Q: The target is a DUF7479 domain-containing protein from Thermodesulfobacteriota, possibly just one domain of it: MQRFPELIEKYAGWRCERCNEVLVPGPVRLEYLNVTFDVELPVCPKCAQTLIPEELATGKMLEVERILEDK

The starting nanobody, numbered sequentially along its chain, is: QVQLVESGGGLVQAGDSLTLSCAASGRTISDYYLGWFRQHPGKEREFVASIFIDGDITYYADSVKGRFTISRDDVKNMVYLQMNSLKPEDTAVYYCAARLSYIVLEYSDGKMYWGQGTQVTVSS

The predicted pose of the binder on its target:
């Protein structure tokens, strides 16, 4: 599972908009172009709403596109 | 679409134990965040316990910590809530809930799915 300590710290203390609950690090599976990633992201412990920072999403998309392009 | 059916509720005395079960169908639960919620008469549904997809990460409401245990059996497609040292204030309708913890970056999804509920009544 890939961890992002700086992202977790950046969003420390953020709350779920629906539950008003502090987000906690939780395991999430992401997929882009049939490539999957097991990552730790901020997740609401009450409703599982997941915060996916735009910079992480964009970075994963580019990572996959580079792999496919280099092959 | 996952479907959830709770069972195991009933009338018990304070201090008793009870195990709730939630049978999932339509989808396997291996990619699902799972939880239990409860609703006291005239109140909003409140969180009880949750368990993440890896099964090692669990959260509990302060009012049930040390007394309740959530677990999952992905092979049997079941979710459980072991309730020990029950108190009259635990009387409620208990709901099983699921949310997909698998996200496809091209598009979003993620509705919370609910069971019909099972009544637990704890008499003093």
């Amino acid at each position: 599972m890939q961890r992002f300590p700086e992202l977790i710290e950046k969003y420390a203390g953020w709350r779920c908009e629906r539950c008003n609950e502090v987000l906690v690090p939780g395991p999430v599976r992401l997929e882009y172009l049939n490539v999957t990633f097991d990552v730790e992201l901020p997740v609401c412990p009450k409703c599982a709403q997941t915060l996916i920072p735009e910079e992480l999403a964009t970075g994963k998309m580019l990572e996959v596109e580079r792999i496919l392009e280099d092959k | 679409q996952v479907q959830l059916v709770e069972s195991g509720g009933g009338l018990v005395q304070a201090g008793d134990s009870l195990t709730l079960s939630c049978a999932a169908s339509g989808r396997t639960i291996s990619d699902y965040y799972l939880g239990w919620f409860r609703q006291h008469p005239g109140k909003e549904r409140e969180f009880v316990a949750s368990i993440f997809i890896d099964g090692d990460i669990t959260y509990y409401a302060d009012s049930v910590k040390g007394r309740f245990t959530i677990s999952r059996d992905d092979v049997k497609n079941m979710v459980y809530l072991q309730m020990n040292s029950l108190k009259p204030e635990d009387t409620a309708v208990y709901y099983c809930a699921a949310r997909l913890s698998y996200i496809v970056l091209e598009y979003s999804d993620g509705k919370m799915y609910w069971g019909q509920g099972t009544q637990v009544t704890v008499s003093s």

A: All structures and binding effects here are model predictions, and experiments might show otherwise.

Q: The binder's D31, in CDR1, forms a salt bridge with the target's R29, and S101, in CDR3, pairs with R29 backbone to backbone. Assume D31W+S101I is introduced. Is binding predicted to drop?

A: No, it's predicted to stay level. W31 trades the bridge for packing against the target's R29 and D38, while I101 keeps the backbone bond. Gains and losses may cancel. Only improvements carry forward, so the starting design remains the parent sequence.

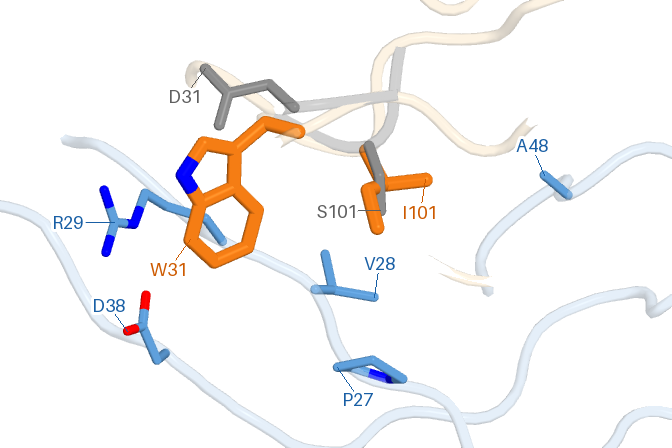
D31W+S101I near the target's R29, D38 and A48, with old side chains gray, new ones orange and target residues blue. Throughout, dashed lines are the polar contacts of just the one model drawn; the text follows the consensus of the predictions, so the two can differ.

Q: F52, in the binder's CDR2, rests on the target's G26, P27 and V43. Characterise the effect of F52N.

A: Unfavourable: predicted binding suffers, and no reliable pose emerges. A small polar amide is probably a poor substitute for a ring on this nonpolar patch.

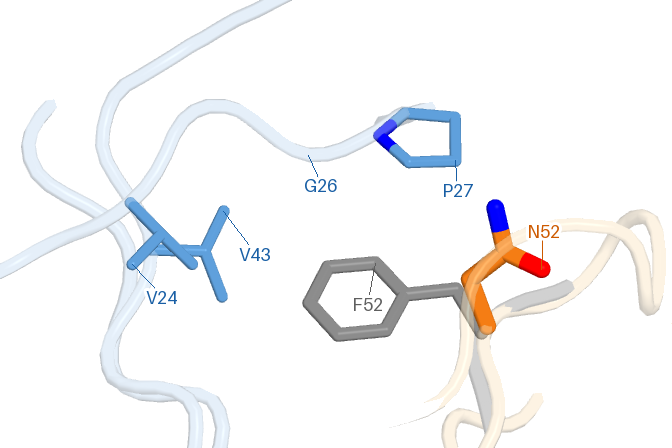
F52N overlaid on the parent's pose, beside the target's V24, G26, P27 and V43.

Q: I57, in the binder's CDR2, grazes the target's P27, and M112, in CDR3, lies against the target's C47. Would I57W+M112F hurt binding?

A: Yes, it's predicted to hurt. The candidate has no dependable placement. Either larger ring could crowd the interface, but their effects can't be separated.

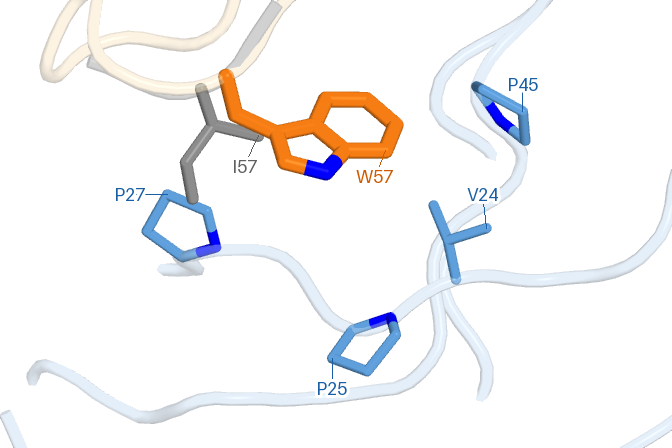
I57W near the target's V24, P25, P27 and P45.

Q: The binder's I53, in CDR2, touches the target's P27, while S108, in CDR3, has no steady partner. State how I53M+S108R alters the interaction.

A: The predicted interaction is enhanced, and this becomes the parent sequence. M53 stays on P27, and R108 forms a salt bridge with the target's helical E54. That charge pair is a plausible cause, though methionine's flexibility may also contribute.

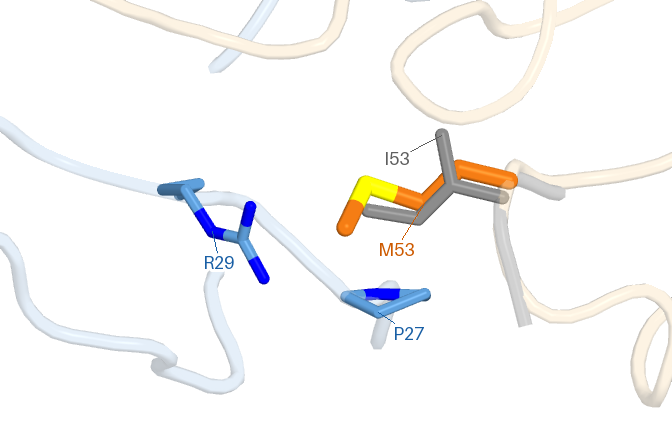
I53M beside the target's P27 and R29.

Q: The binder's I57 skims the target's P25 to P27. L105, in CDR3, bonds to the target's E31 backbone and nestles against Y32, I52 and A57. Does I57V+L105Y make a better binder?

A: No, a far worse one by prediction, with no trustworthy pose. Tyrosine may be too bulky for leucine's niche, although the valine isn't ruled out.

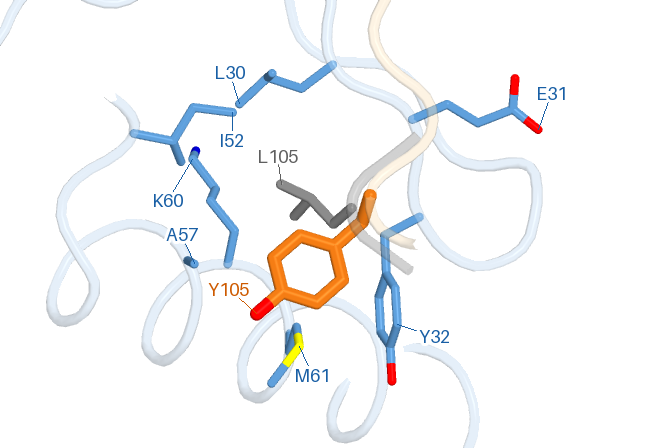
L105Y among the target's L30, Y32, I52, A57 and M61.

Q: Assume I57H+S101R is introduced, replacing the binder's light touch on the target's P25 to P27 and the serine paired with R29. Is binding predicted to drop?

A: No, it's predicted to hold steady. H57 makes no lasting contact. R101 keeps the backbone pairing and hydrogen-bonds to the target's A48 backbone and T50. The binder's Y33 and V104 lose some packing, perhaps offsetting that.

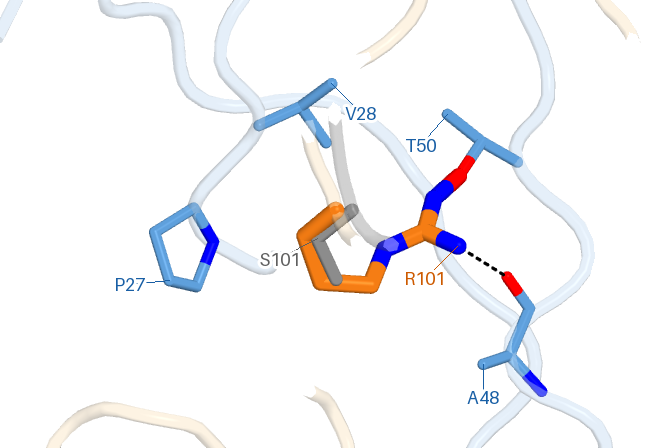
S101R near the target's V28, A48 and T50.

Q: Characterise S101L alone, at that same binder serine whose backbone bonds to the target's R29.

A: Favourable: predicted binding improves, giving a new parent sequence. L101 retains the bond and leans on the target's A48. Covering that methyl group with an uncharged side chain probably helps, since arginine also reaches it without a net gain in its paired candidate.

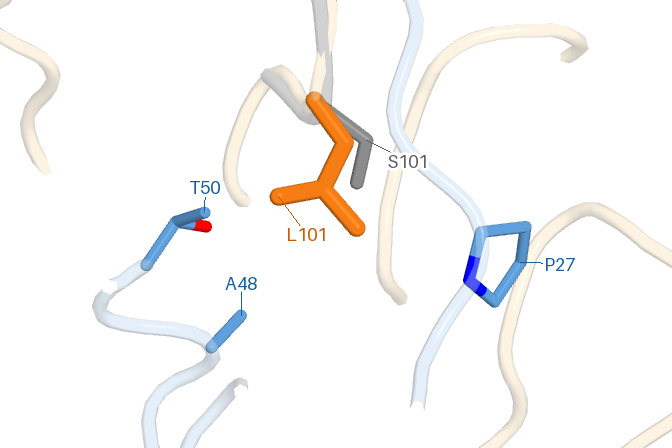
S101L beside the target's P27, A48 and T50.

Q: In CDR3, the binder's I103 sits against the target's V28, T50 and I52 and pairs with the backbone of R29 and E31. Its neighbour V104 touches E31. Would I103P+V104T hurt?

A: Yes, it's predicted to hurt badly, leaving no credible pose. Proline lacks a backbone NH and so probably disrupts the strand pairing, though threonine's share is unknown.

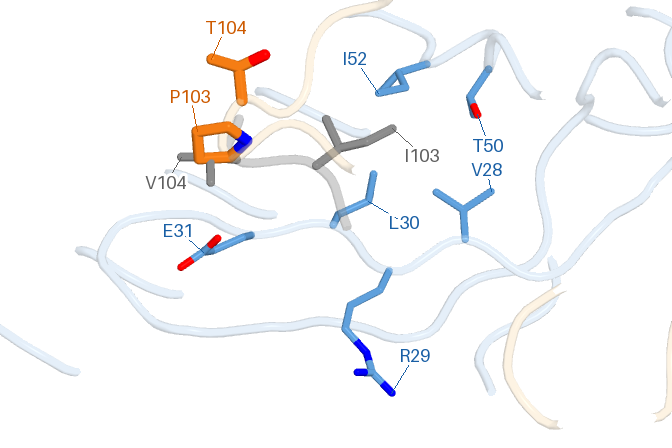
I103P+V104T by the target's V28 to E31, T50 and I52.

Q: State how D31N, at the binder's salt bridge to the target's R29, alters the interaction.

A: It leaves the predicted interaction about the same. N31 only brushes R29. As with the tryptophan candidate, the bridge looks dispensable, perhaps because water competes for these charges.

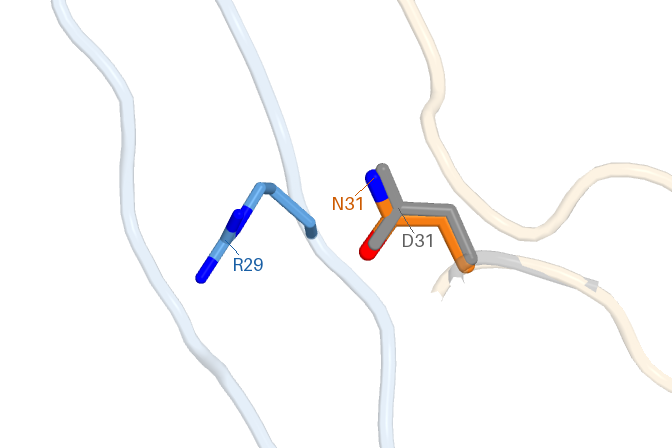
D31N beside the target's R29.

Q: The binder's F52 now covers the target's P27, V43 and P45, and L105 contacts L30, Y32, I52, A57 and M61. Does F52M+L105M make a better binder?

A: No, the prediction is a worse one. M52 loses the target's P45, and M105 loses I52. Both remain hydrophobic, so shape seems to matter too, at one site or both.

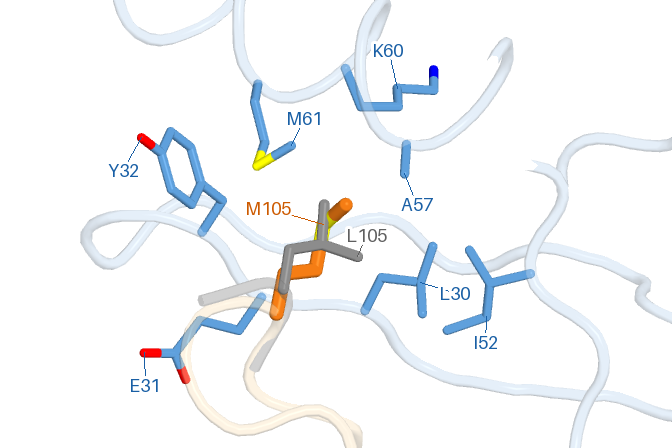
L105M among the target's L30, Y32, I52, A57 and M61.

Q: The binder's L100, in CDR3, has no steady target contact. Assume L100P is introduced. Is binding predicted to drop?

A: No, it's predicted to stay level. P100 doesn't engage the target either, though the binder's R99 stops packing against the target's C47. Proline may be tolerated because this position lies outside the backbone pairing.

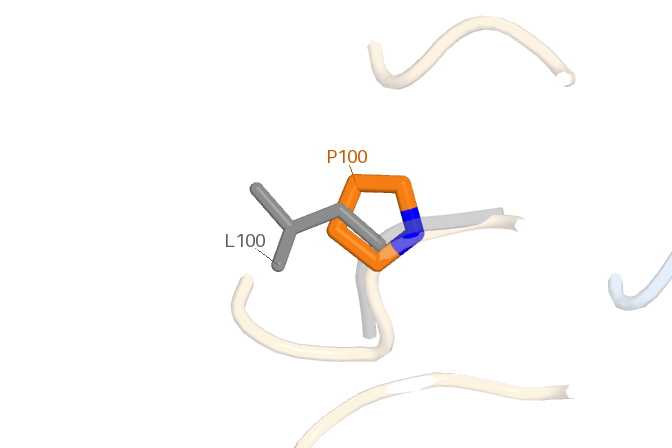
L100P, with no target residue close enough to draw.

Q: The binder's I103 and L105 both pair with the target's strand, I103 lying on V28, T50 and I52, and L105 on the patch around Y32 and M61. Characterise I103W+L105E.

A: Very unfavourable: predicted binding suffers greatly, and the pose is uncertain. Tryptophan may not fit, and glutamate would put a charge among nonpolar residues. Either could be responsible.

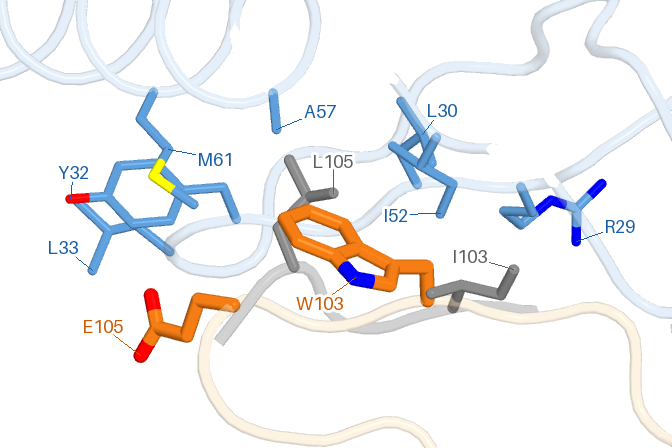
I103W+L105E near the target's L30, Y32, I52, A57 and M61.

Q: The binder's I57 just reaches the target's P27, and V104 rests against E31. Would I57S+V104R hurt?

A: No, it should help, by prediction, and it becomes the parent sequence. S57 makes no steady contact. R104 forms a salt bridge with the target's E31, which loses its hydrogen bond to the binder's Y102. Complementary charge may explain the gain, but neither mutation is tested alone.

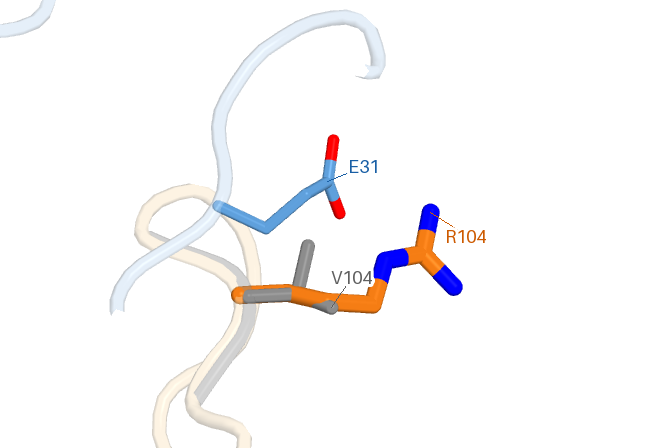
V104R beside the target's E31.

Q: S50, in the binder's CDR2, hydrogen-bonds to the backbone of the target's P45. State how S50K alters the interaction.

A: The predicted interaction is sharply diminished, with no convincing pose. A long lysine probably can't fit where serine's hydroxyl sits, and it would bring positive charge near the target's K46.

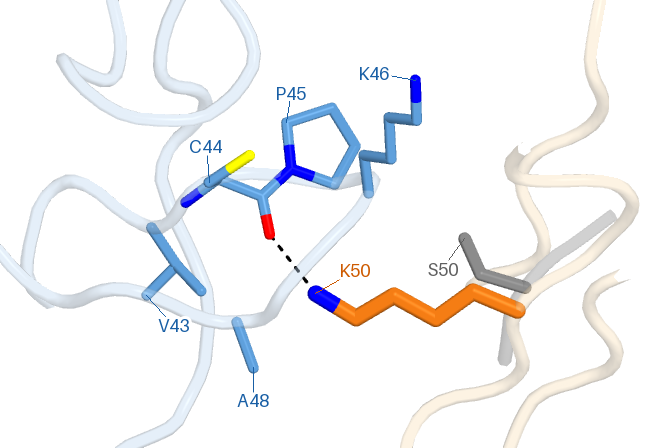
S50K near the target's V43, P45, K46 and A48.

Q: Y33, in the binder's CDR1, hydrogen-bonds to the target's backbone at P45 and K46 and lies over C47 and A48. Does Y33R make a better binder?

A: No, it's predicted to be much worse. R33 keeps the hydrogen bonds but loses C47, and the binder's CDR2 sheds contacts with the target's P27, V28 and P45. The ring apparently provides a fit that hydrogen bonding alone can't replace.

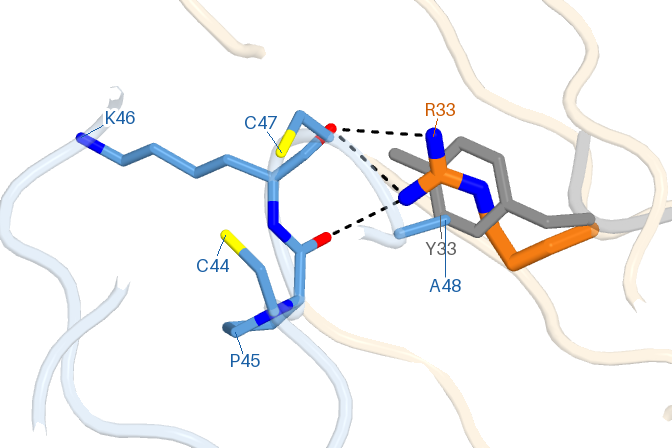
Y33R against the target's loop from C44 to A48.

Q: Y102, in the binder's CDR3, lies across the target's R29, E31 and T36. Assume Y102R is introduced. Is binding predicted to drop?

A: No, it's predicted to be about level. R102 touches R29 despite their like charges, and the binder's R104 loses its bridge to E31. The contacts don't explain this tolerance, which casts some doubt on that bridge's importance.

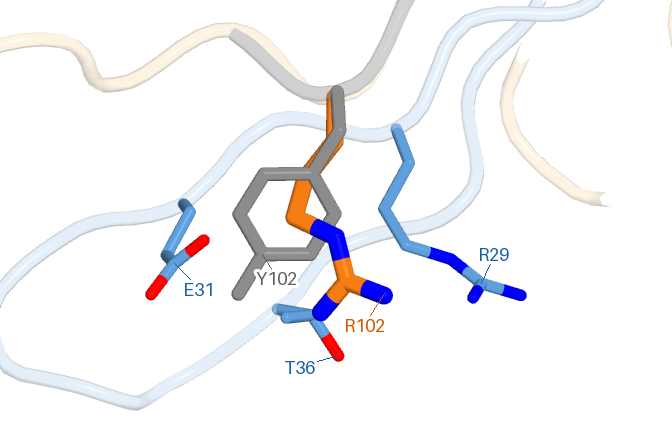
Y102R near the target's R29, E31 and T36.

Q: The binder's L101 touches the target's A48 and pairs with R29, while Y102 spans R29, E31 and T36. Characterise L101Y+Y102Q.

A: Strongly unfavourable: predicted binding falls a long way. Y101 leaves A48 for V28 and R29, Q102 loses T36, and the binder's D31, M53 and D54 all lose contacts. Since position 102 accepts arginine, the bulky Y101 is the likelier cause, though it isn't isolated.

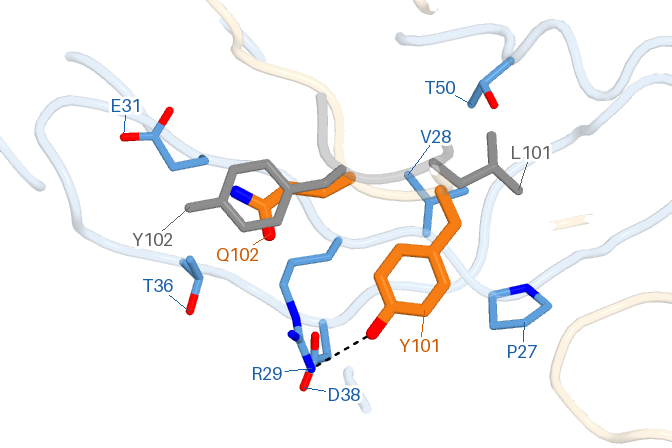
L101Y+Y102Q near the target's V28, R29, E31 and T36.

Q: The binder's I103 contacts the target's V28, L30, T50 and I52, and L105 contacts L30, Y32, A57 and M61. Would I103E+L105Y hurt?

A: Yes, it's predicted to hurt severely. The backbone bonds survive, but E103 loses V28 and T50. Y105 additionally reaches the target's K60, while the binder's R108 loses its bridge to E54. A partly buried charge, an oversized ring or both could be the cause.

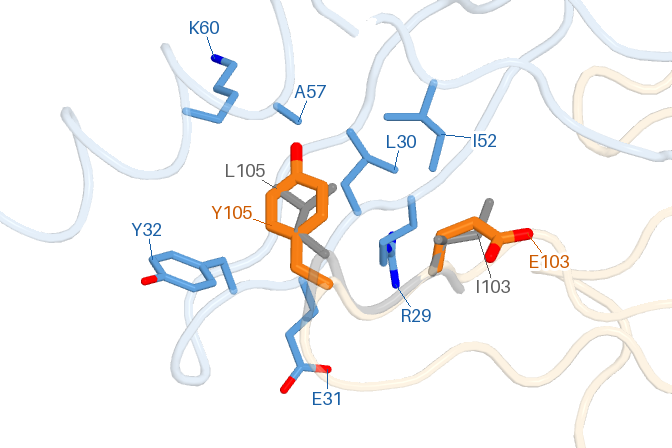
I103E+L105Y among the target's L30, Y32, I52, A57 and K60.

Q: Which design comes out best overall?

A: The one carrying I53M+I57S+S101L+V104R+S108R. It has a confidently modelled interface and is predicted to bind far better than the start: QVQLVESGGGLVQAGDSLTLSCAASGRTISDYYLGWFRQHPGKEREFVASIFMDGDSTYYADSVKGRFTISRDDVKNMVYLQMNSLKPEDTAVYYCAARLLYIRLEYRDGKMYWGQGTQVTVSS

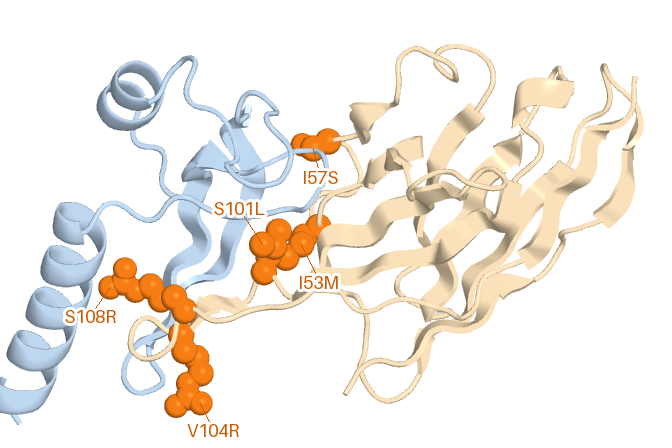
The final complex, with the target pale blue, the binder pale orange and side chains that differ from the start as orange spheres.

Q: What does this target want from a binder?

A: The predictions favour a CDR3 that pairs with the target's R29 to E31 backbone through positions 101, 103 and 105. They prefer medium-sized aliphatic side chains there: leucine at 101 over the target's A48, with I103 and L105 on the nonpolar surface around its L30. Every candidate changing 103 or 105 fares worse, though always with another mutation present.

Around the target's P27 and P45 to A48, they favour the binder's aromatic Y33 and F52 and its small, hydrogen-bonding S50. Arginines at 104 and 108, facing the target's E31 and E54, accompany predicted gains without being isolated. Binder positions 31, 57, 100 and 102 look more forgiving.

The predictions argue against long positive side chains at binder positions 33 and 50, a small polar residue at 52, and probably proline, acidic residues or large rings at the positions paired with the target's strand.